# Side-chain changes in a minibinder against molybdopterin synthase catalytic subunit 1

Target, molybdopterin synthase catalytic subunit 1: MNEVRIAAISAEPLDVDTHLAAVDDPALGGVTTFIGRVRDNDPDAQTPVVGLEYSSHPDAETALQTIAQKAAADAVGDARVVVAVSHRIGRLDVGDAAVVIAVAAEHRAEAFAVCRAVIEDIKTSLPVWKRQVESDGTTSWKGIGG

Starting binder, 90 residues: GVERARRRLRRIVERTLEMALEAAERAGLTREYRELLDEMREWAAYSLKMAGSATEERVKVYAQMFVDFATEQMPDLPDFVRAARELARQ

Predicted structure:
């Protein structure tokens, strides 16, 4: 049975250890995490990125929970998997985490499969939008999934 | 009821997008705002989709948040910002 223990949109810096603790289960020995960080060299930018601003649709938190639950079910069926995921909003500097995912499963293959499915579905479907702030003062938009 | 709120949401997103495009055209900034206008259409489409199963109160939040999003992204178009905020008060 798949379980989502955290699905949060957060204006505060994301904490990896909180997410790892949330998926702690003595029966689930395969644990993985994914951290998506702000880069200074986004391929859509004309000059180096100095920051990002994320905004979210009012339903983004509910959407995140639905995405995580569905991605886990699609990736491993009814195998037992525990997921914790958060997406940051507001102003981020280069190096800040925009998304943190932790997944625990009985074995590593399921943990990796679910973690990948969650981040891919976030990128496709989560209603968040980012605006990149470049060193020359220009901006660019990239919608849904960031 | 909720159907009235859904009709109002549709009108607000359509009118706000129309006003944003008109204001950008009048300012000679259509190219600069083209990608943003496309993203606003995505936001609007998402809200309209979710409104089909949302409460009346939630649908009203969608309408207000759309206008807030649009006006925050286009501060250089003050006539649009003013008109969009007036529309949202309906």
């Amino acid at each position: 049975m798949n379980e989502v223990r955290i699905a949060a949109i957060s204006a505060e810096p994301l904490d990896v250890d909180t997410h790892l603790a949330a998926v702690d289960d003595p029966a689930l020995g395969g644990v993985t995490t994914f951290i998506g960080r702000v880069r200074d060299n986004d391929p859509d930018a004309q000059t180096p990125v100095v920051g990002l601003e994320y905004s979210s649709h009012p339903d983004a938190e509910t959407a995140l929970q639905t995405i995580a639950q569905k991605a886990a079910a699609d990736a491993v069926g009814d195998a037992r998997v525990v997921v914790a995921v958060s997406h940051r909003i507001g102003r981020l500097d280069v190096g800040d985490a925009a998304v943190v995912i932790a997944v625990a499963a009985e074995h590593r293959a399921e943990a990796f499969a679910v973690c990948r499915a969650v981040i891919e579905d976030i990128k496709t479907s989560l209603p968040v939008w980012k605006r990149q702030v470049e060193s020359d003062g220009t901006t660019s938009w990239k919608g849904i999934g960031g | 009821g909720v159907e009235r709120a859904r009709r109002r949401l549709r009108r607000i997103v359509e009118r706000t997008l129309e006003m944003a495009l008109e204001a950008a055209e009048r300012a000679g900034l259509t190219r600069e705002y083209r990608e943003l206008l496309d993203e606003m259409r995505e936001w609007a489409a998402y809200s309209l989709k979710m409104a089909g199963s949302a409460t009346e109160e939630r649908v009203k939040v969608y309408a207000q948040m759309f206008v807030d999003f649009a006006t925050e992204q286009m501060p250089d178009l003050p006539d649009f910002v003013r008109a969009a905020r007036e529309l949202a008060r309906q």

The site combines strand and loop surfaces of the target. S55 and S56 lead from a strand into a loop carrying H57, P58 and D59. Nearby lie the strand tryptophans W129 and W141 and the loop residues P127, G143 and I144.

The binder meets this surface with helices 2 and 3. Its W43, Y46, S47, R58, V61, Y62 and M65 gather around the target's H57–D59 loop, while its L36, E39, F69 and Q73 rest against target W141. Every structure here is modelled, and every effect on binding comes from a computed assessment of the interface, not from measurement. Each round is built on and compared with the baseline, the best design so far.

## Round 1: Y62R

Y62R, in helix 3, scores far below the baseline. The tyrosine lies against target H57, P58 and D59 and hydrogen-bonds to D59, whereas the arginine variant cannot be placed reliably. A charge complementary to D59 is apparently no substitute for a ring covering the loop. Y62 stays.

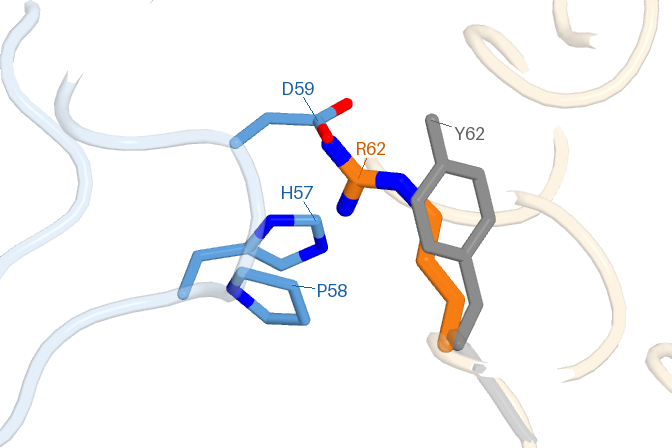
Y62R laid onto the baseline's pose, with the old side chain gray, the new one orange, and target H57, P58 and D59 blue. Throughout, dashed lines are the polar contacts of just the one model drawn; some don't hold up in repeat predictions, and the text doesn't count them.

## Round 2: Y46D

Y46D, in helix 2, is predicted to impair binding severely. Y46 sits against target H57 and P127, and with aspartate the model finds no dependable binding mode. A short, charged side chain probably cannot cover these rings and is costly to shield from water. The baseline stands.

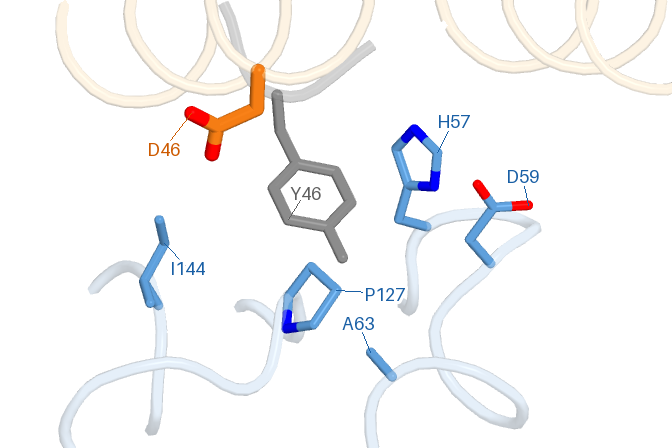
Y46D superimposed on the baseline's pose, near target H57, P127 and I144.

## Round 3: Y46H

Y46H also falls far below the baseline. Histidine offers target H57 and P127 an aromatic ring, yet the binder's placement is again uncertain. The smaller, more polar ring seems a poor match for the surface that tyrosine covers, and Y46 is retained.

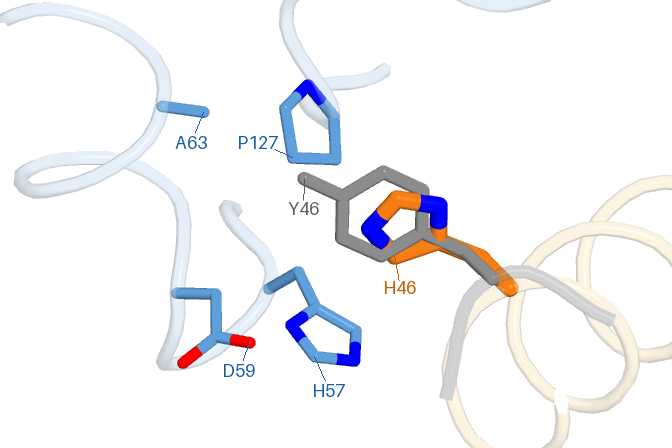
Y46H with target H57, D59, A63 and P127.

## Round 4: W43F/R58Y

W43F/R58Y brings a large predicted loss of binding and is set aside. In the baseline, W43 on helix 2 touches target S56, H57 and W129. Binder R58, on helix 3, contacts target P58, hydrogen-bonds to its backbone and forms a salt bridge with D59. The variant has no trustworthy pose. Tyrosine cannot supply that salt bridge, a plausible cause, but the mutations are not tested separately.

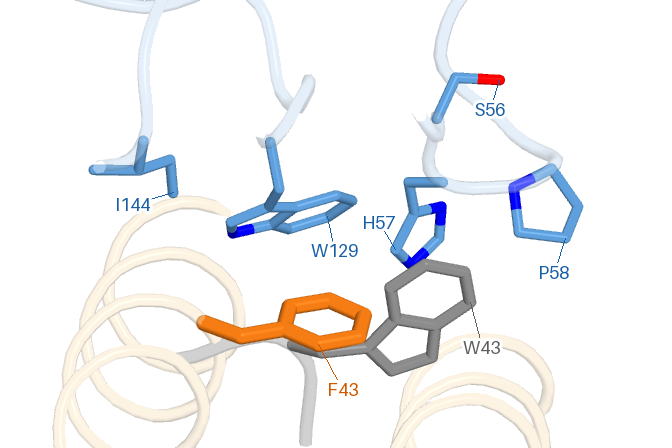
W43F among target S56, H57, P58 and W129.

## Round 5: W43F/F69R/E72K

W43F/F69R/E72K scores far above the baseline and replaces it. F43 keeps the contacts with target H57 and W129 and exchanges S56 for P58. On helix 3, R69 hydrogen-bonds to target S55 where F69 had leaned on W141, and binder Q73 also leaves W141. Neither E72 nor K72 engages the target consistently.

No single mutation can take the credit. F43 is evidently acceptable in this combination, which casts suspicion on R58Y in round 4.

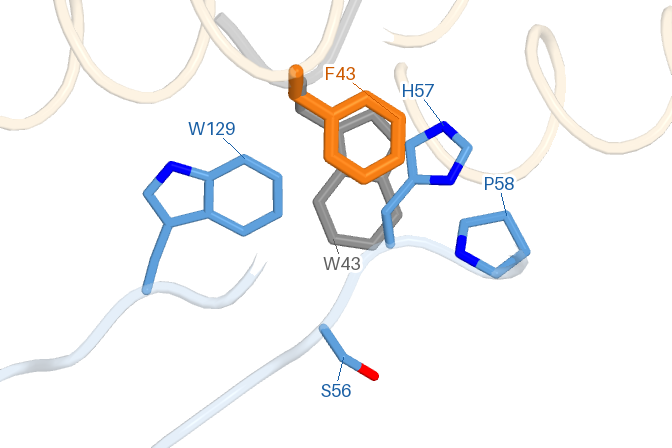
W43F beside target S56, H57, P58 and W129.

## Round 6: E39V

E39V, in helix 2, is predicted to improve binding and is carried forward. In this baseline the glutamate touches only target W129, while valine reaches both W129 and W141. A compact hydrocarbon plausibly suits these indole rings better than a carboxylate does. Elsewhere, binder E35 meets target S140, binder E42 meets G143, and binder R69 hydrogen-bonds to the S56 backbone.

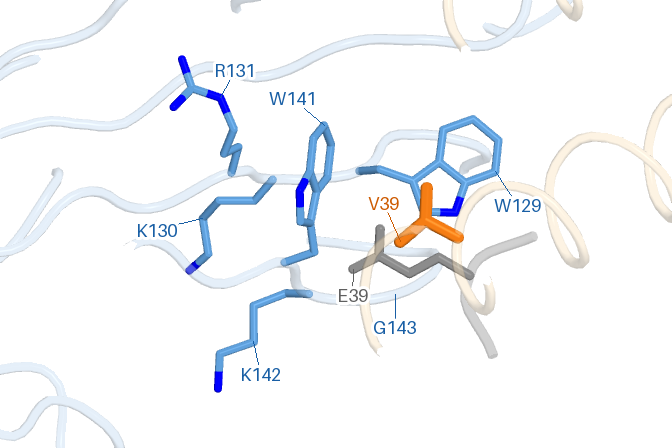
E39V with target W129, W141, K142 and G143.

## Round 7: F43R

F43R scores below the baseline. Arginine still touches target W129 and adds a hydrogen bond to S55, but gives up the phenyl ring's contacts with H57 and P58. Binder E35 gains contact with target W141. Packing against the loop appears to be worth more than these additions, so F43 remains.

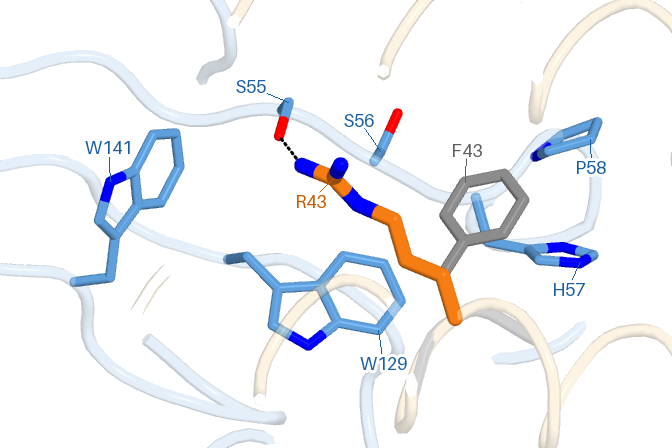
F43R amid target S55, H57, P58 and W129.

## Round 8: R58S/R69E

Predicted binding is impaired by R58S/R69E, and neither mutation is kept. Serine at binder position 58 loses arginine's hold on target P58 and D59. E69 hydrogen-bonds to target S55 in place of R69's bond to the S56 backbone. On helix 2, E42 releases target W129 and G143, although V39 gains K142 and G143. The missing salt bridge may contribute, but its effect cannot be separated from the charge reversal at 69.

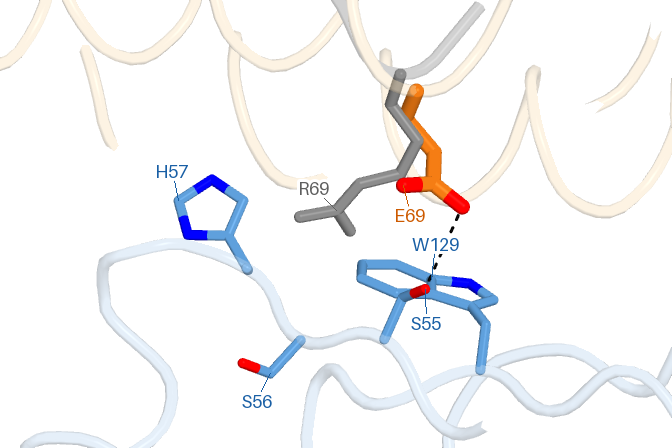
R69E near target S55, S56, H57 and W129.

## Round 9: M65A

M65A, in helix 3, scores above the baseline and is adopted. Alanine touches target P58 just as methionine does, so a methyl group is enough to reach it. Binder R31 and E32 gain hydrogen bonds to target T139, and binder R69 trades its S56 backbone bond for contact with W129. Binder R58 loses its packing against target P58. Removing bulk may let the helices settle differently across the site.

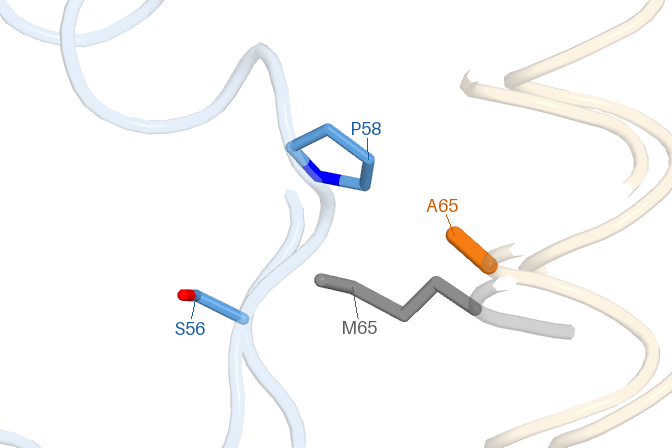
M65A opposite target S56 and P58.

## Round 10: R69F/Q73Y

R69F/Q73Y is predicted to improve binding and becomes the baseline. R69, by now bonded to target S55 and touching W129, gives way to the starting phenylalanine, which lies against S55 and W141. One turn along helix 3, Q73 touches only target W141, whereas Y73 also covers E53 and R131 and hydrogen-bonds to E53 and S55.

Binder K72 gains a salt bridge with target E53, while the bonds to T139 disappear. Broader aromatic coverage of the strands is a likely explanation, with the credit belonging to the pair.

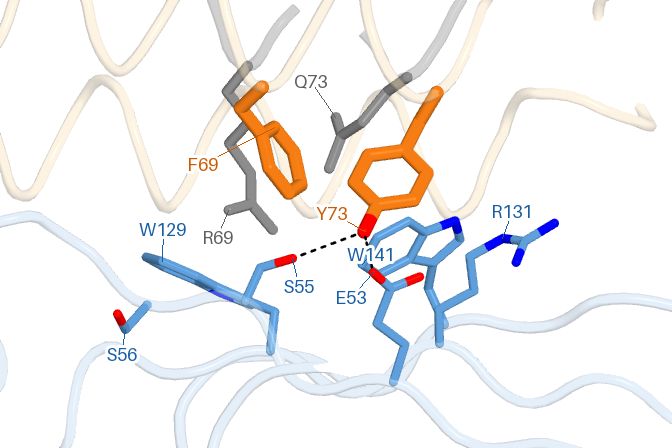
R69F and Q73Y with target E53, S55, R131 and W141.

## Round 11: V39W

V39W drops the score far below the baseline. Tryptophan contacts target W129 and W141, as valine does, but its neighbours suffer: binder E42 stops packing against target W129 and G143, and binder F43 loses target P58. The bulky ring probably props helix 2 away from the surface. V39 is kept.

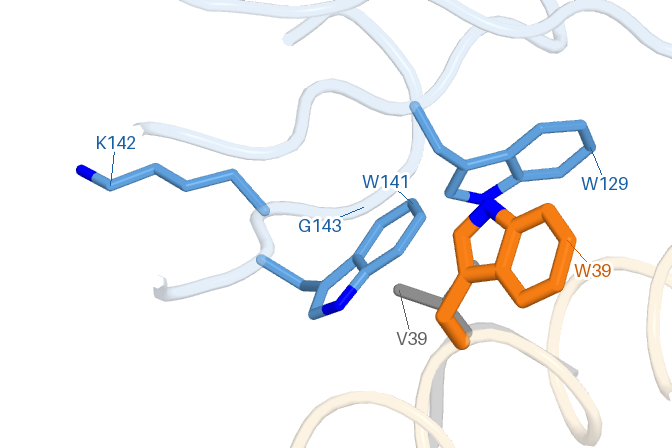
V39W beside target W129, W141 and G143.

## Round 12: E35G/Y62L

E35G/Y62L is predicted to impair binding and is dropped. On helix 2, E35 contacts target S140 and hydrogen-bonds to the W141 backbone, while glycine only grazes W141. L62 merely brushes the target's H57–D59 loop and cannot make tyrosine's bond to D59. Binder R58 and V61 lose packing against target P58, though binder M50 gains D59. Poorer loop coverage would agree with round 1, but glycine could also weaken the helix.

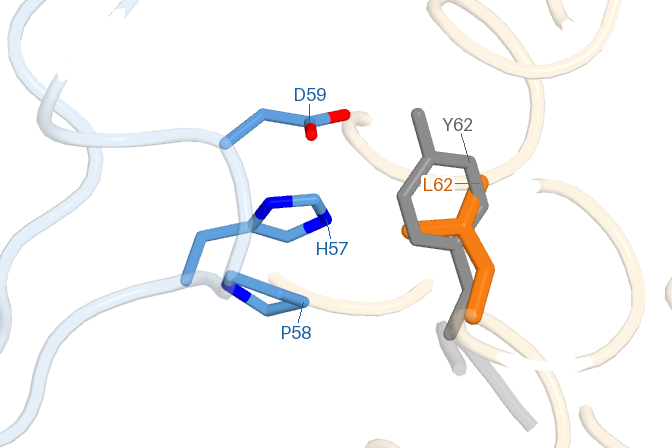
Y62L facing target H57, P58 and D59.

## Round 13: Y46Q

With Y46Q, the design scores below the baseline. Glutamine still reaches target H57 and P127, while binder R58 loses packing against target P58. Together with the aspartate and histidine variants, this suggests that the patch prefers tyrosine's broad ring to smaller polar groups, even when they reach it. Y46 stays.

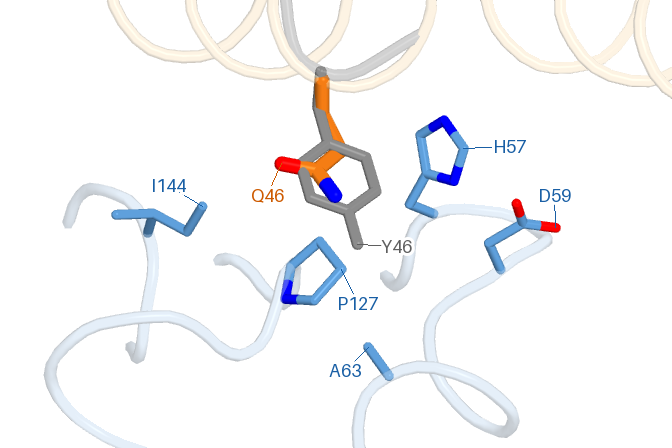
Y46Q near target H57, P127 and I144.

## Round 14: Y73F

Y73F scores about level with the baseline. Phenylalanine preserves the packing against target E53, R131 and W141 but loses the hydrogen bonds to E53 and S55. Binder E35 gains contact with W141. The ring therefore seems to matter more than the hydroxyl, whose bonds may only repay those it gives up with water. The baseline keeps Y73.

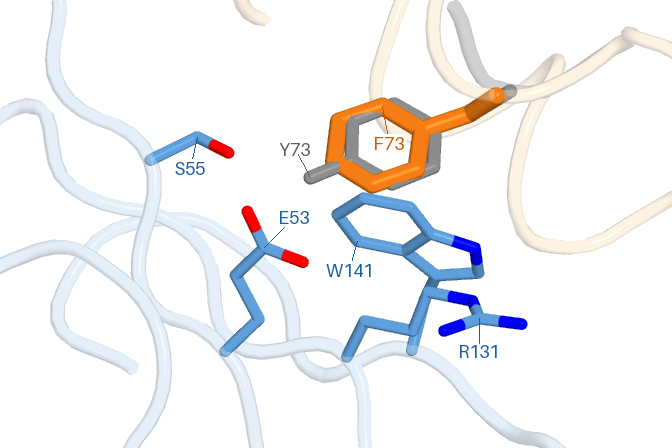
Y73F with target E53, S55, R131 and W141.

## Round 15: E35K

E35K leaves predicted binding essentially unchanged. Lysine only skims target W141, lacking glutamate's S140 contact and its bond to the W141 backbone. Those interactions appear dispensable, which makes Y62L the likelier source of the loss in round 12. E35 is retained.

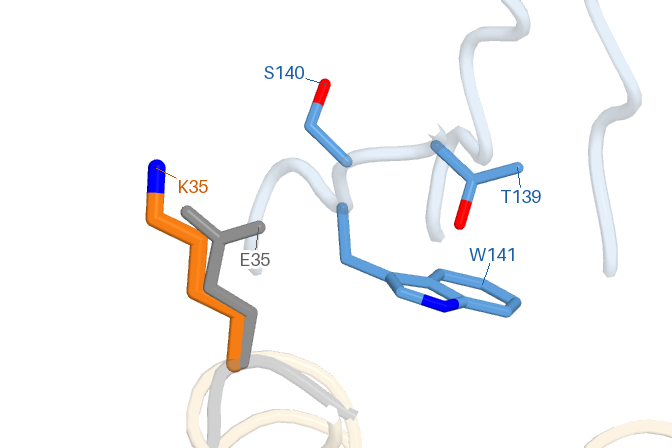
E35K alongside target T139, S140 and W141.

## Round 16: L36I/M50R

L36I/M50R, both in helix 2, makes no appreciable difference to the score. Isoleucine touches target W141 as leucine does. R50 forms a salt bridge with target D59, which methionine hardly reaches. The bridge may add little because D59 already has binder R58 and Y62 as partners. Neither mutation is carried forward.

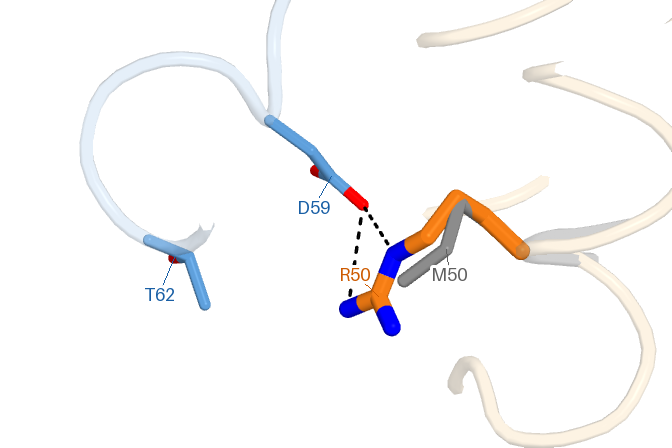
M50R with target D59 and T62.

## Round 17: E35D

E35D is predicted to bind about as well as the baseline, which stays in place. The shorter acid rests against target W141, without the S140 contact or the backbone hydrogen bond. Position 35 thus appears tolerant of changes in both length and charge.

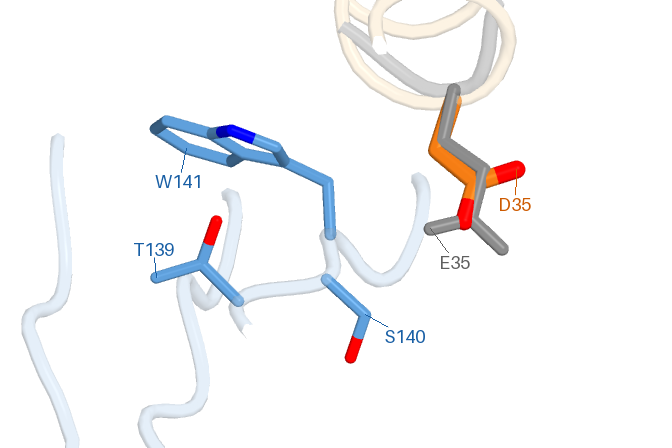
E35D next to target T139, S140 and W141.

## Round 18: E35M/E42H/A65Y

E35M/E42H/A65Y scores far below the baseline and is rejected. M35 touches target S140 and W141 but lacks the backbone bond. On helix 2, E42 lies against target W129 and G143 and hydrogen-bonds to W129 and the I144 backbone, whereas histidine makes only glancing contact. Y65 still meets target P58, but adds bulk where round 9 favored less. The lost E42 network and crowding at 65 are both plausible causes, and neither is isolated.

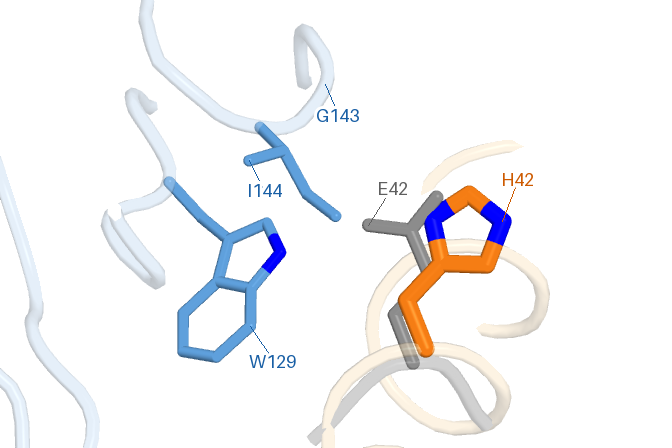
E42H with target W129, G143 and I144.

## The best design and the target's preferences

The best design is the baseline from round 10: GVERARRRLRRIVERTLEMALEAAERAGLTREYRELLDVMREFAAYSLKMAGSATEERVKVYAQAFVDFATKYMPDLPDFVRAARELARQ

It differs from the start by E39V/W43F/M65A/E72K/Q73Y, with position 69 back at phenylalanine. It scores far above the start, and its interface is modelled with confidence.

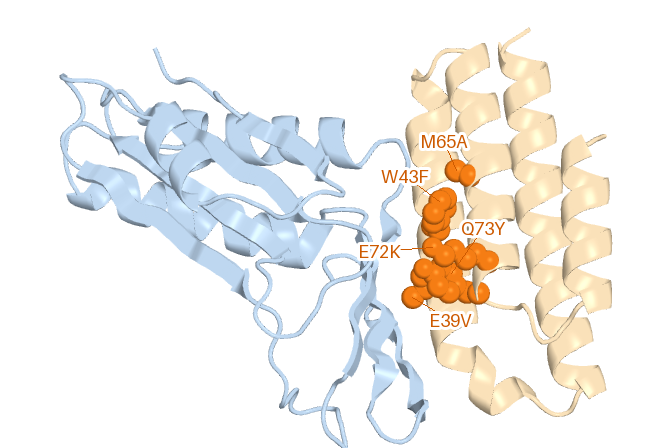
The final complex, with the target pale blue, the binder pale orange, and side chains that differ from the start as orange spheres.

Around the target's H57–D59 loop, the predictions favor aromatic binder residues: phenylalanine at 43 and tyrosine at 46 and 62. Small alanine is preferred at 65, opposite target P58. Binder R58, paired with target D59, looks worth keeping, although it is only ever changed alongside another residue.

Against target W129 and W141, the predictions favor a compact hydrophobic residue at binder position 39. They also support, less directly, a hydrogen-bonding glutamate at 42 and aromatic rings at 69 and 73, where tyrosine and phenylalanine serve about equally at 73. Binder K72 complements target E53, but its own contribution is untested.

Binder position 35 is permissive, and an added salt bridge from 50 shows no evident benefit. The changes to avoid, by these predictions, are bulky side chains at 39 and probably 65, and charged or smaller polar replacements for the rings at 43, 46 and 62.